Client: The target is a transposase zinc-ribbon domain-containing protein from Reyranella soli.

Target sequence: MEQELNRRTREALAMFADEVSAHRYLERVLWPDGVRCPRCRSGSRVRKLNGASTRAGTYKCYGCRKMFSLLHGTVMSSSHVPAHKWLQAIYLTDGGTRPMRPYHLHRILDVSFKTASSMMRRICEE

Starting minibinder: MKIKDLVPSPEMKEMLKLIVNGEFTQEQVKKYAKFFEGFSSEEIMSILKNMLVANGYEDVDEETLKAFIMMLLEQ

Predicted structure:
Amino acid sequence: MEQELNRRTREALAMFADEVSAHRYLERVLWPDGVRCPRCRSGSRVRKLNGASTRAGTYKCYGCRKMFSLLHGTVMSSSHVPAHKWLQAIYLTDGGTRPMRPYHLHRILDVSFKTASSMMRRICEE
Amino acid sequence: MKIKDLVPSPEMKEMLKLIVNGEFTQEQVKKYAKFFEGFSSEEIMSILKNMLVANGYEDVDEETLKAFIMMLLEQ
Repeated sequence: MEQELNRRTREALAMFADEVSAHRYLERVLWPDGVRCPRCRSGSRVRKLNGASTRAGTYKCYGCRKMFSLLHGTVMSSSHVPAHKWLQAIYLTDGGTRPMRPYHLHRILDVSFKTASSMMRRICEE
Repeated sequence: MKIKDLVPSPEMKEMLKLIVNGEFTQEQVKKYAKFFEGFSSEEIMSILKNMLVANGYEDVDEETLKAFIMMLLEQ
């Protein structure tokens, strides 16, 4: 049991190691056919912003001349928890034969117990 | 899309079904290579096994997994 949890933890940390990896993964999941502006739905007039002063996961629609975030419209946009920790939590919570417990999740992710409990609740909602 | 559907995503669930069925072509596998960019074969094996178990697929042939991974890495 404990060895399996440790292995799954290492997998989660490797797969979603940082915000860059998490954003790259989320781009593939949320926009399988390419990024689209949430306002005008344009795909061809959108560019990812990669400047040093630009937050990761920021895009600009040249049709609307407005910026938008990869995380906008997801559960992660209203949370102080970085995207990679959300993905790690989802991976760990929706695991095999054994449910994750908030006590272990908060230690793995280095977030408060209240935060881990809230994240697990949102992941498991129907 | 539900939050739990971010990992594994619907597209990745389709991938898991291909692995379970054991019948996949290079063209079918090609589209999934982007999700595993930067991972070793050992890491991909572990990730796929965990996702398969999480989706209720506990009897997947390891040789089928190895074949799928080899095709992923050949992209």

Consultant: None of these binders has been made or tested, so all structures and binding effects are predictions.

Client: What does K34E+V53Y do, in binder helices 2 and 3?

Consultant: It underperforms in silico. Neither it nor the starting design docks reliably, so contacts cannot explain why.

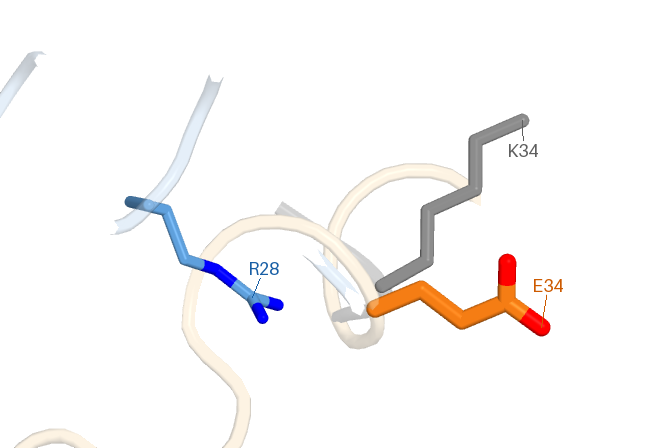
K34E near target R28, with the old binder overlaid on the new pose (old side chain gray, new orange, target blue). Only one of the repeated predictions is pictured each time, with dashes for its possible hydrogen bonds; some don't hold up in repeat predictions, and the text doesn't count them.

Client: And F35E+A54L, in the same helices?

Consultant: Predicted binding is weaker, again with no dependable placement to interpret.

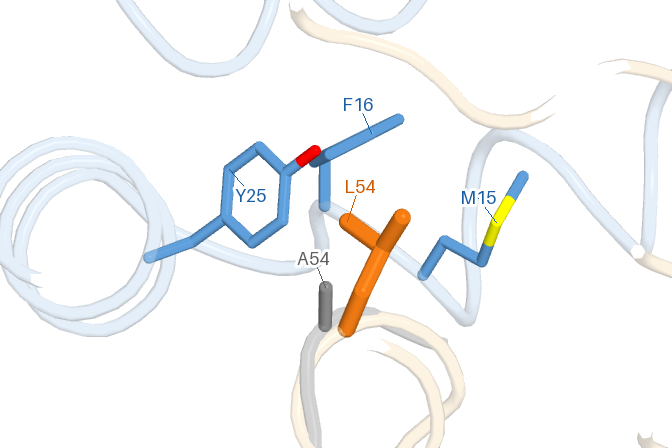
A54L near target M15, F16 and Y25, with the old binder overlaid.

Client: What about N50D+M51R, both in helix 3?

Consultant: This variant is a poorer predicted binder, and its position is also uncertain. The starting design remains the current lead.

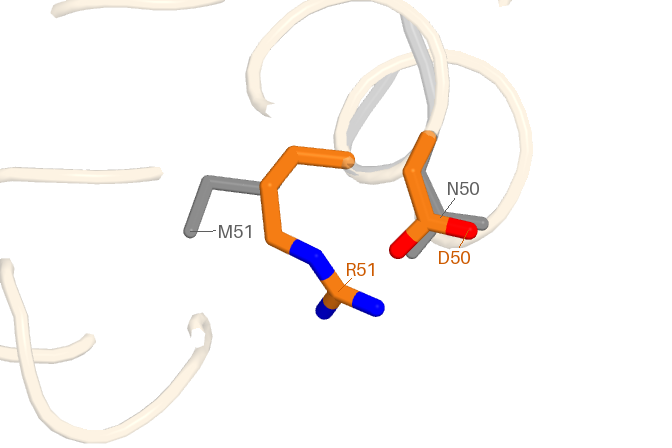
N50D+M51R in overlay, with no target residue close enough to draw.

Client: And I47V+A54K, also in helix 3?

Consultant: It outperforms in silico and becomes the current lead, with a defined binding mode. V47 rests against target E11 and M15, while K54 touches target G95 and hydrogen-bonds to the backbone of I90 and T93. The smaller valine may fit better, or lysine may supply a polar anchor; their contributions cannot be separated.

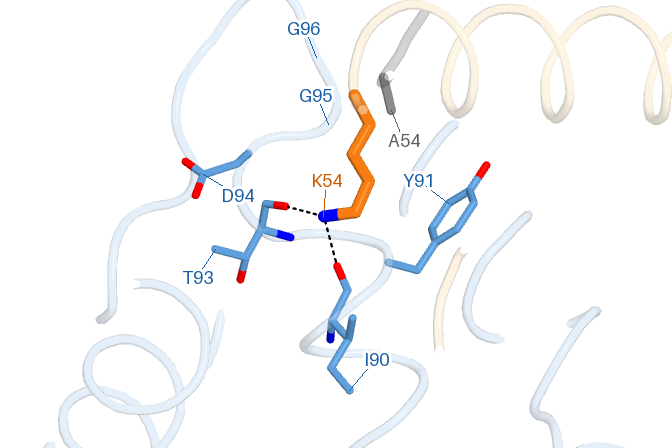
A54K beside target I90, T93, D94 and G95.

Client: Binder I3 now nestles among target V75, W86, I90 and I123, and binder M51 against target M15 and Y91. What about I3L+M51R?

Consultant: Predicted binding is far weaker, and the docking becomes unreliable. A charged arginine in that hydrophobic contact is a plausible cause, though not an isolated one.

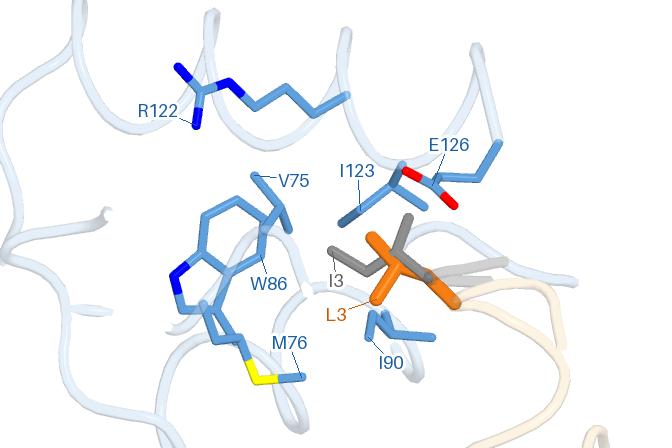
I3L among target V75, W86, I90 and I123.

Client: Binder K34 touches target R28. How does K34P+M51R fare?

Consultant: It is a much poorer predicted binder, with no settled placement. Besides the suspect arginine, proline could disrupt helix 2.

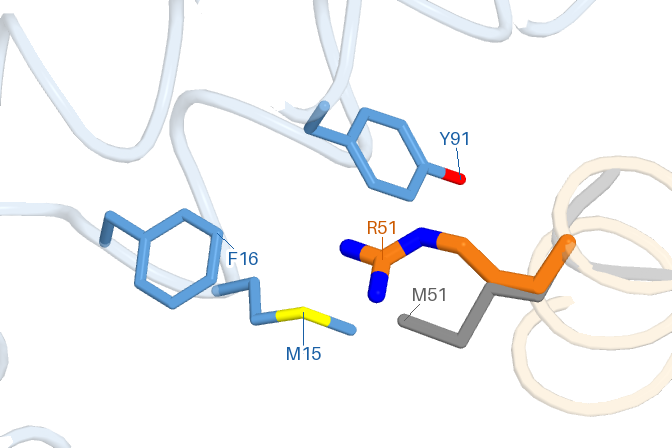
M51R overlaid on the earlier pose, near target M15, F16 and Y91.

Client: Binder N50 contacts target R8 and hydrogen-bonds to target Y91. What does N50D do alone?

Consultant: It is computed to be highly unfavorable, and the binding mode becomes uncertain. Aspartate adds charge and cannot donate a hydrogen bond, suggesting this site prefers a neutral amide.

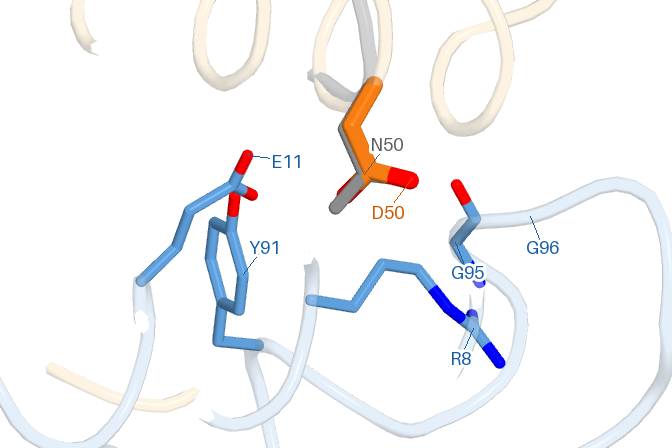
N50D overlaid on the earlier pose, near target R8, E11 and Y91.

Client: Binder loop residue F39 lies against target A14 and M15. What about F39L+N50D?

Consultant: The pair is expected to reduce affinity. L39 keeps both contacts, while D50 forms a salt bridge with target R8 and a hydrogen bond to the target's G96 backbone. These apparently fail to offset the losses, which include the target Y91 contacts of binder positions 50 and 51.

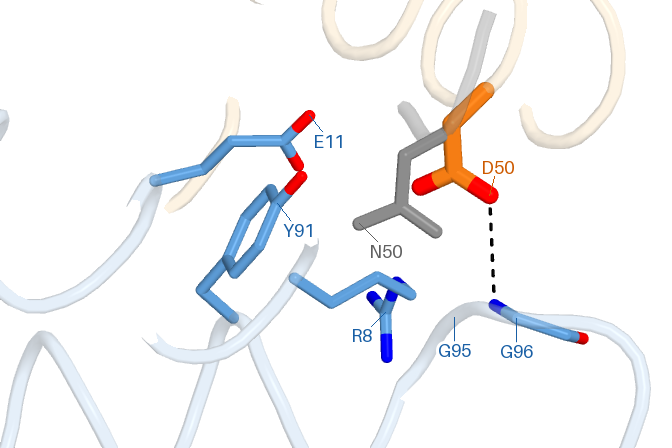
N50D near target R8, Y91 and G96.

Client: And I3L+F39L, combining those two hydrophobic loop mutations?

Consultant: This is a better predicted binder and becomes the current lead. L3 trades target I90 for R122, L39 trades target M15 for E11, and binder E43 gains a salt bridge with target R10, though some contacts elsewhere disappear. Both leucines were in losing variants, which points toward M51R and N50D as the liabilities there.

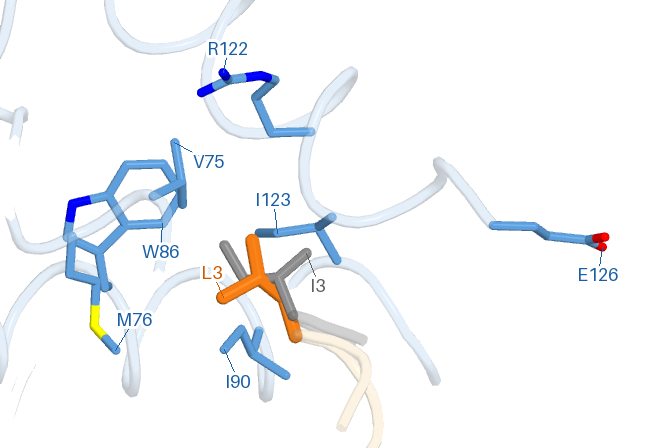
I3L among target V75, W86, R122 and I123.

Client: Binder E11 and K54 now form salt bridges with target R28 and D94, respectively. What does E11W+K54Y do?

Consultant: It underperforms badly in silico and has no reliable pose. Neutral aromatic side chains cannot preserve either charge pair, which may explain the drop.

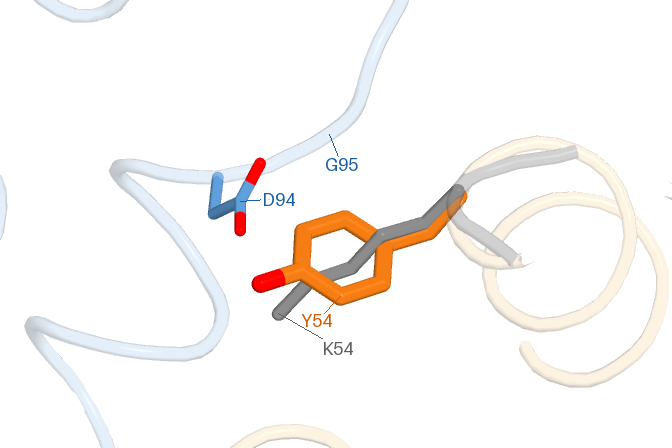
K54Y overlaid on the earlier pose, near target D94 and G95.

Client: Binder F35 leans on target Y25, and binder S46 hydrogen-bonds to target R7 and E11. How about F35P+S46A?

Consultant: Predicted binding is much weaker, with no trustworthy placement. Losing the aromatic ring, losing the hydroxyl or putting proline in helix 2 could each be responsible.

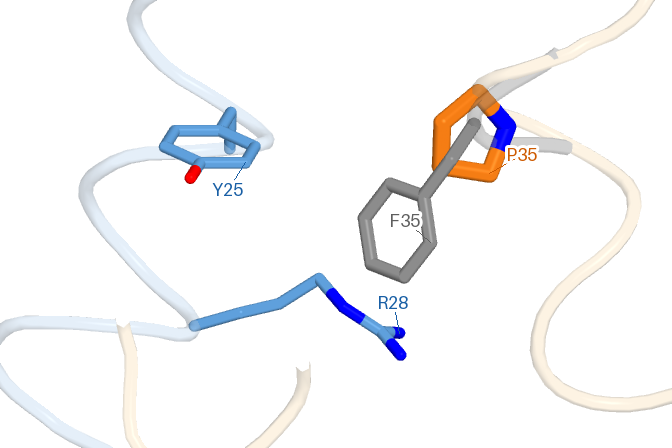
F35P overlaid on the earlier pose, near target Y25 and R28.

Client: Binder V7 sits among target F16, Y25, L87, I90 and Y91, and binder K54 pairs with target D94. What about V7I+K54R?

Consultant: It is computed to be unfavorable. Both residues keep their partners, but binder M51 loses target Y91. Perhaps the larger side chains nudge the neighboring packing apart.

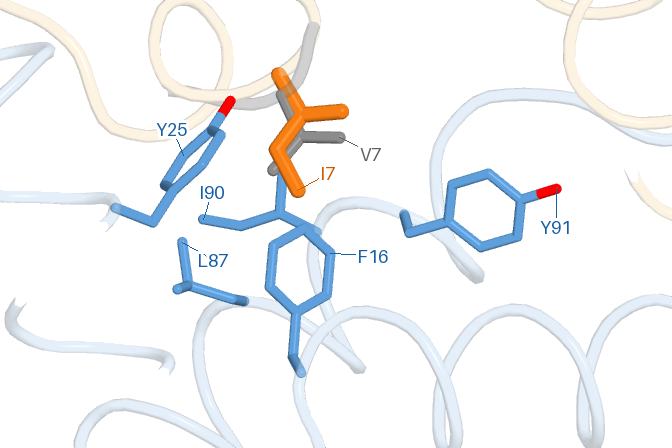
V7I among target F16, Y25, L87, I90 and Y91.

Client: Binder E43, in helix 3, has that salt bridge with target R10. What happens with E43I?

Consultant: It is expected to enhance affinity, giving a new current lead. I43 only grazes target R10 and A14, so its own contacts hardly explain the gain. Among other shifts, binder N50 gains a hydrogen bond to target Y91, while binder E11 loses its bridge to target R28. The binder may simply settle better overall.

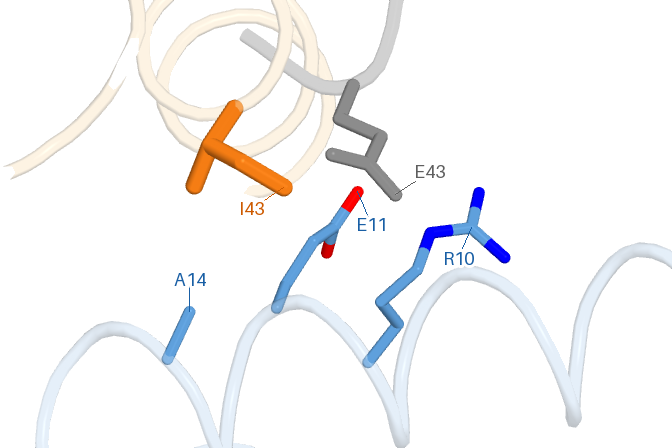
E43I near target R10, E11 and A14.

Client: Binder N50 and M51 both touch target Y91, along with R8 and M15, respectively. How does N50D+M51R fare in this background?

Consultant: It is a far poorer predicted binder and no longer docks convincingly. This fits a preference for uncharged residues around target Y91.

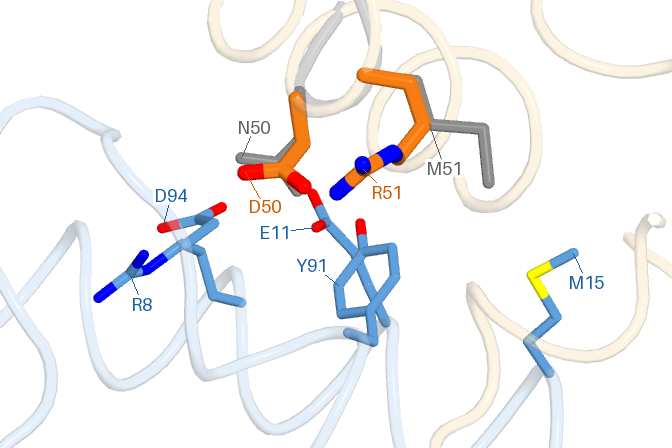
N50D+M51R overlaid on the earlier pose, near target R8, M15 and Y91.

Client: Binder L6 contacts target L26, L87 and I90, and its backbone hydrogen-bonds to target Y25. Binder L39 now meets target A14 and M15. What about L6D+L39Y?

Consultant: The pair is expected to reduce affinity sharply, and its placement is uncertain. Burying aspartate among hydrophobic residues is probably costly, and tyrosine may be too bulky.

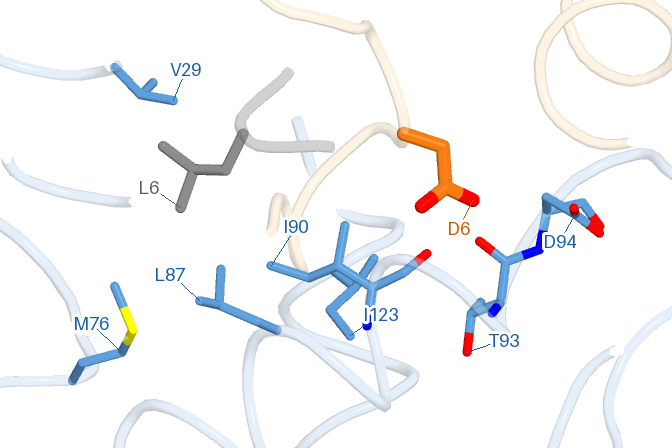
L6D overlaid on the earlier pose, near target V29, L87 and I90.

Client: Binder K2 touches target E126. What about K2F+L39F, which restores the original residue at 39?

Consultant: Predicted binding is far weaker. Both positions keep their partners, while target M15 exchanges binder M51 for V47, so contacts say little about the size of the drop. Losing a positive charge near target E126 may matter, as may the ring at 39.

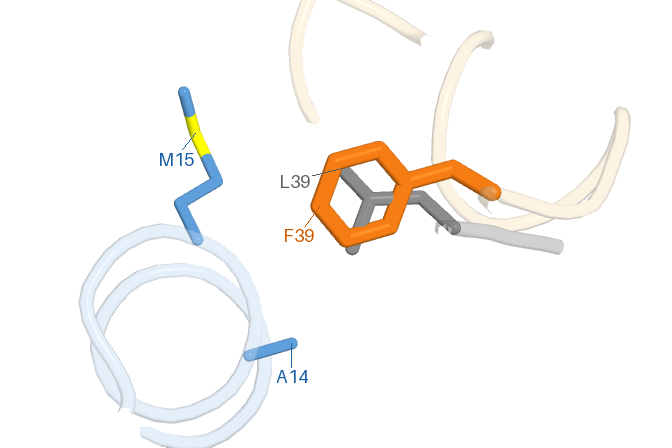
L39F beside target A14 and M15.

Client: With binder K34 against target R28, and binder L39 against target A14 and M15, what does K34Q+L39I do?

Consultant: Predicted binding is stronger, and both mutations are kept. Q34 touches target R24 and hydrogen-bonds to R28, while I39 retains its position's partners. Target R28 also gains a salt bridge with binder E11 and a hydrogen bond to the binder's K31 backbone. Removing a positive charge beside two arginines plausibly helps, though isoleucine may contribute too.

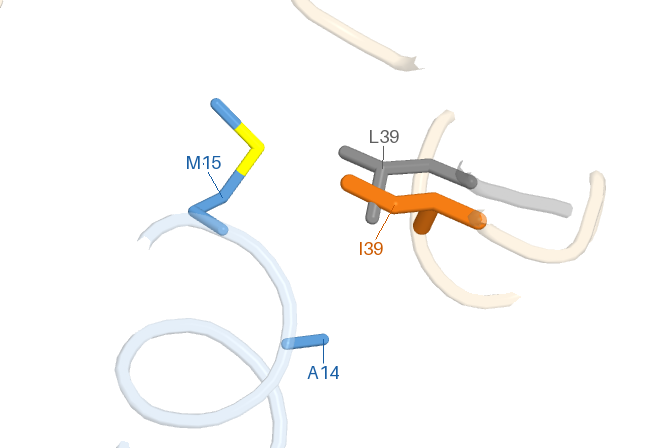
L39I beside target A14 and M15.

Client: Which design comes out best overall?

Consultant: The one carrying I3L+K34Q+F39I+E43I+I47V+A54K. It is a far better predicted binder than the start, with a confidently modelled interface.

Final sequence: MKLKDLVPSPEMKEMLKLIVNGEFTQEQVKKYAQFFEGISSEIIMSVLKNMLVKNGYEDVDEETLKAFIMMLLEQ

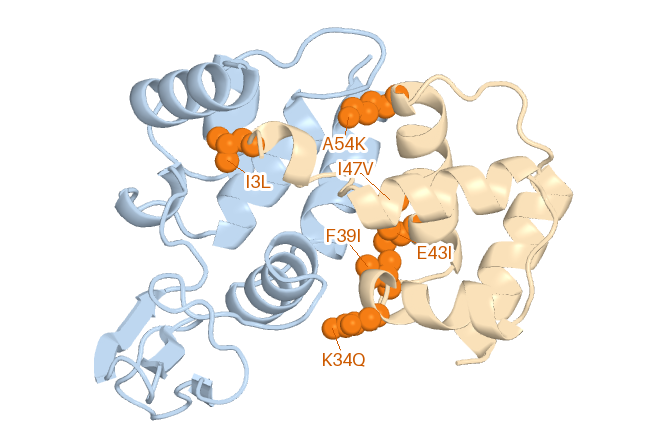
The final complex, with the target pale blue, the binder pale orange and the mutated side chains as orange spheres.

Client: What does this target want from a binder?

Consultant: The predictions favor aliphatic binder residues L3, L6 and V7 against the target's hydrophobic surface around W86, L87 and I90. Binder I39 and V47 cover target M15, binder I43 meets target A14, and aromatic binder F35 lies against target Y25. At target Y91, the favored binder residues are neutral N50 and M51.

Around that core, the modelled binder pairs K2 with target E126, K54 with target D94, and E11 and Q34 with target R28, while its S46 hydrogen-bonds to target R7 and E11.

The predictions argue against charge at binder positions 6, 50 and 51, glutamate at 43, proline in helix 2, and aromatics at 39 or in place of those salt-bridging residues. Only N50D and E43I appear as single mutations, so the other preferences are inferred from pairs.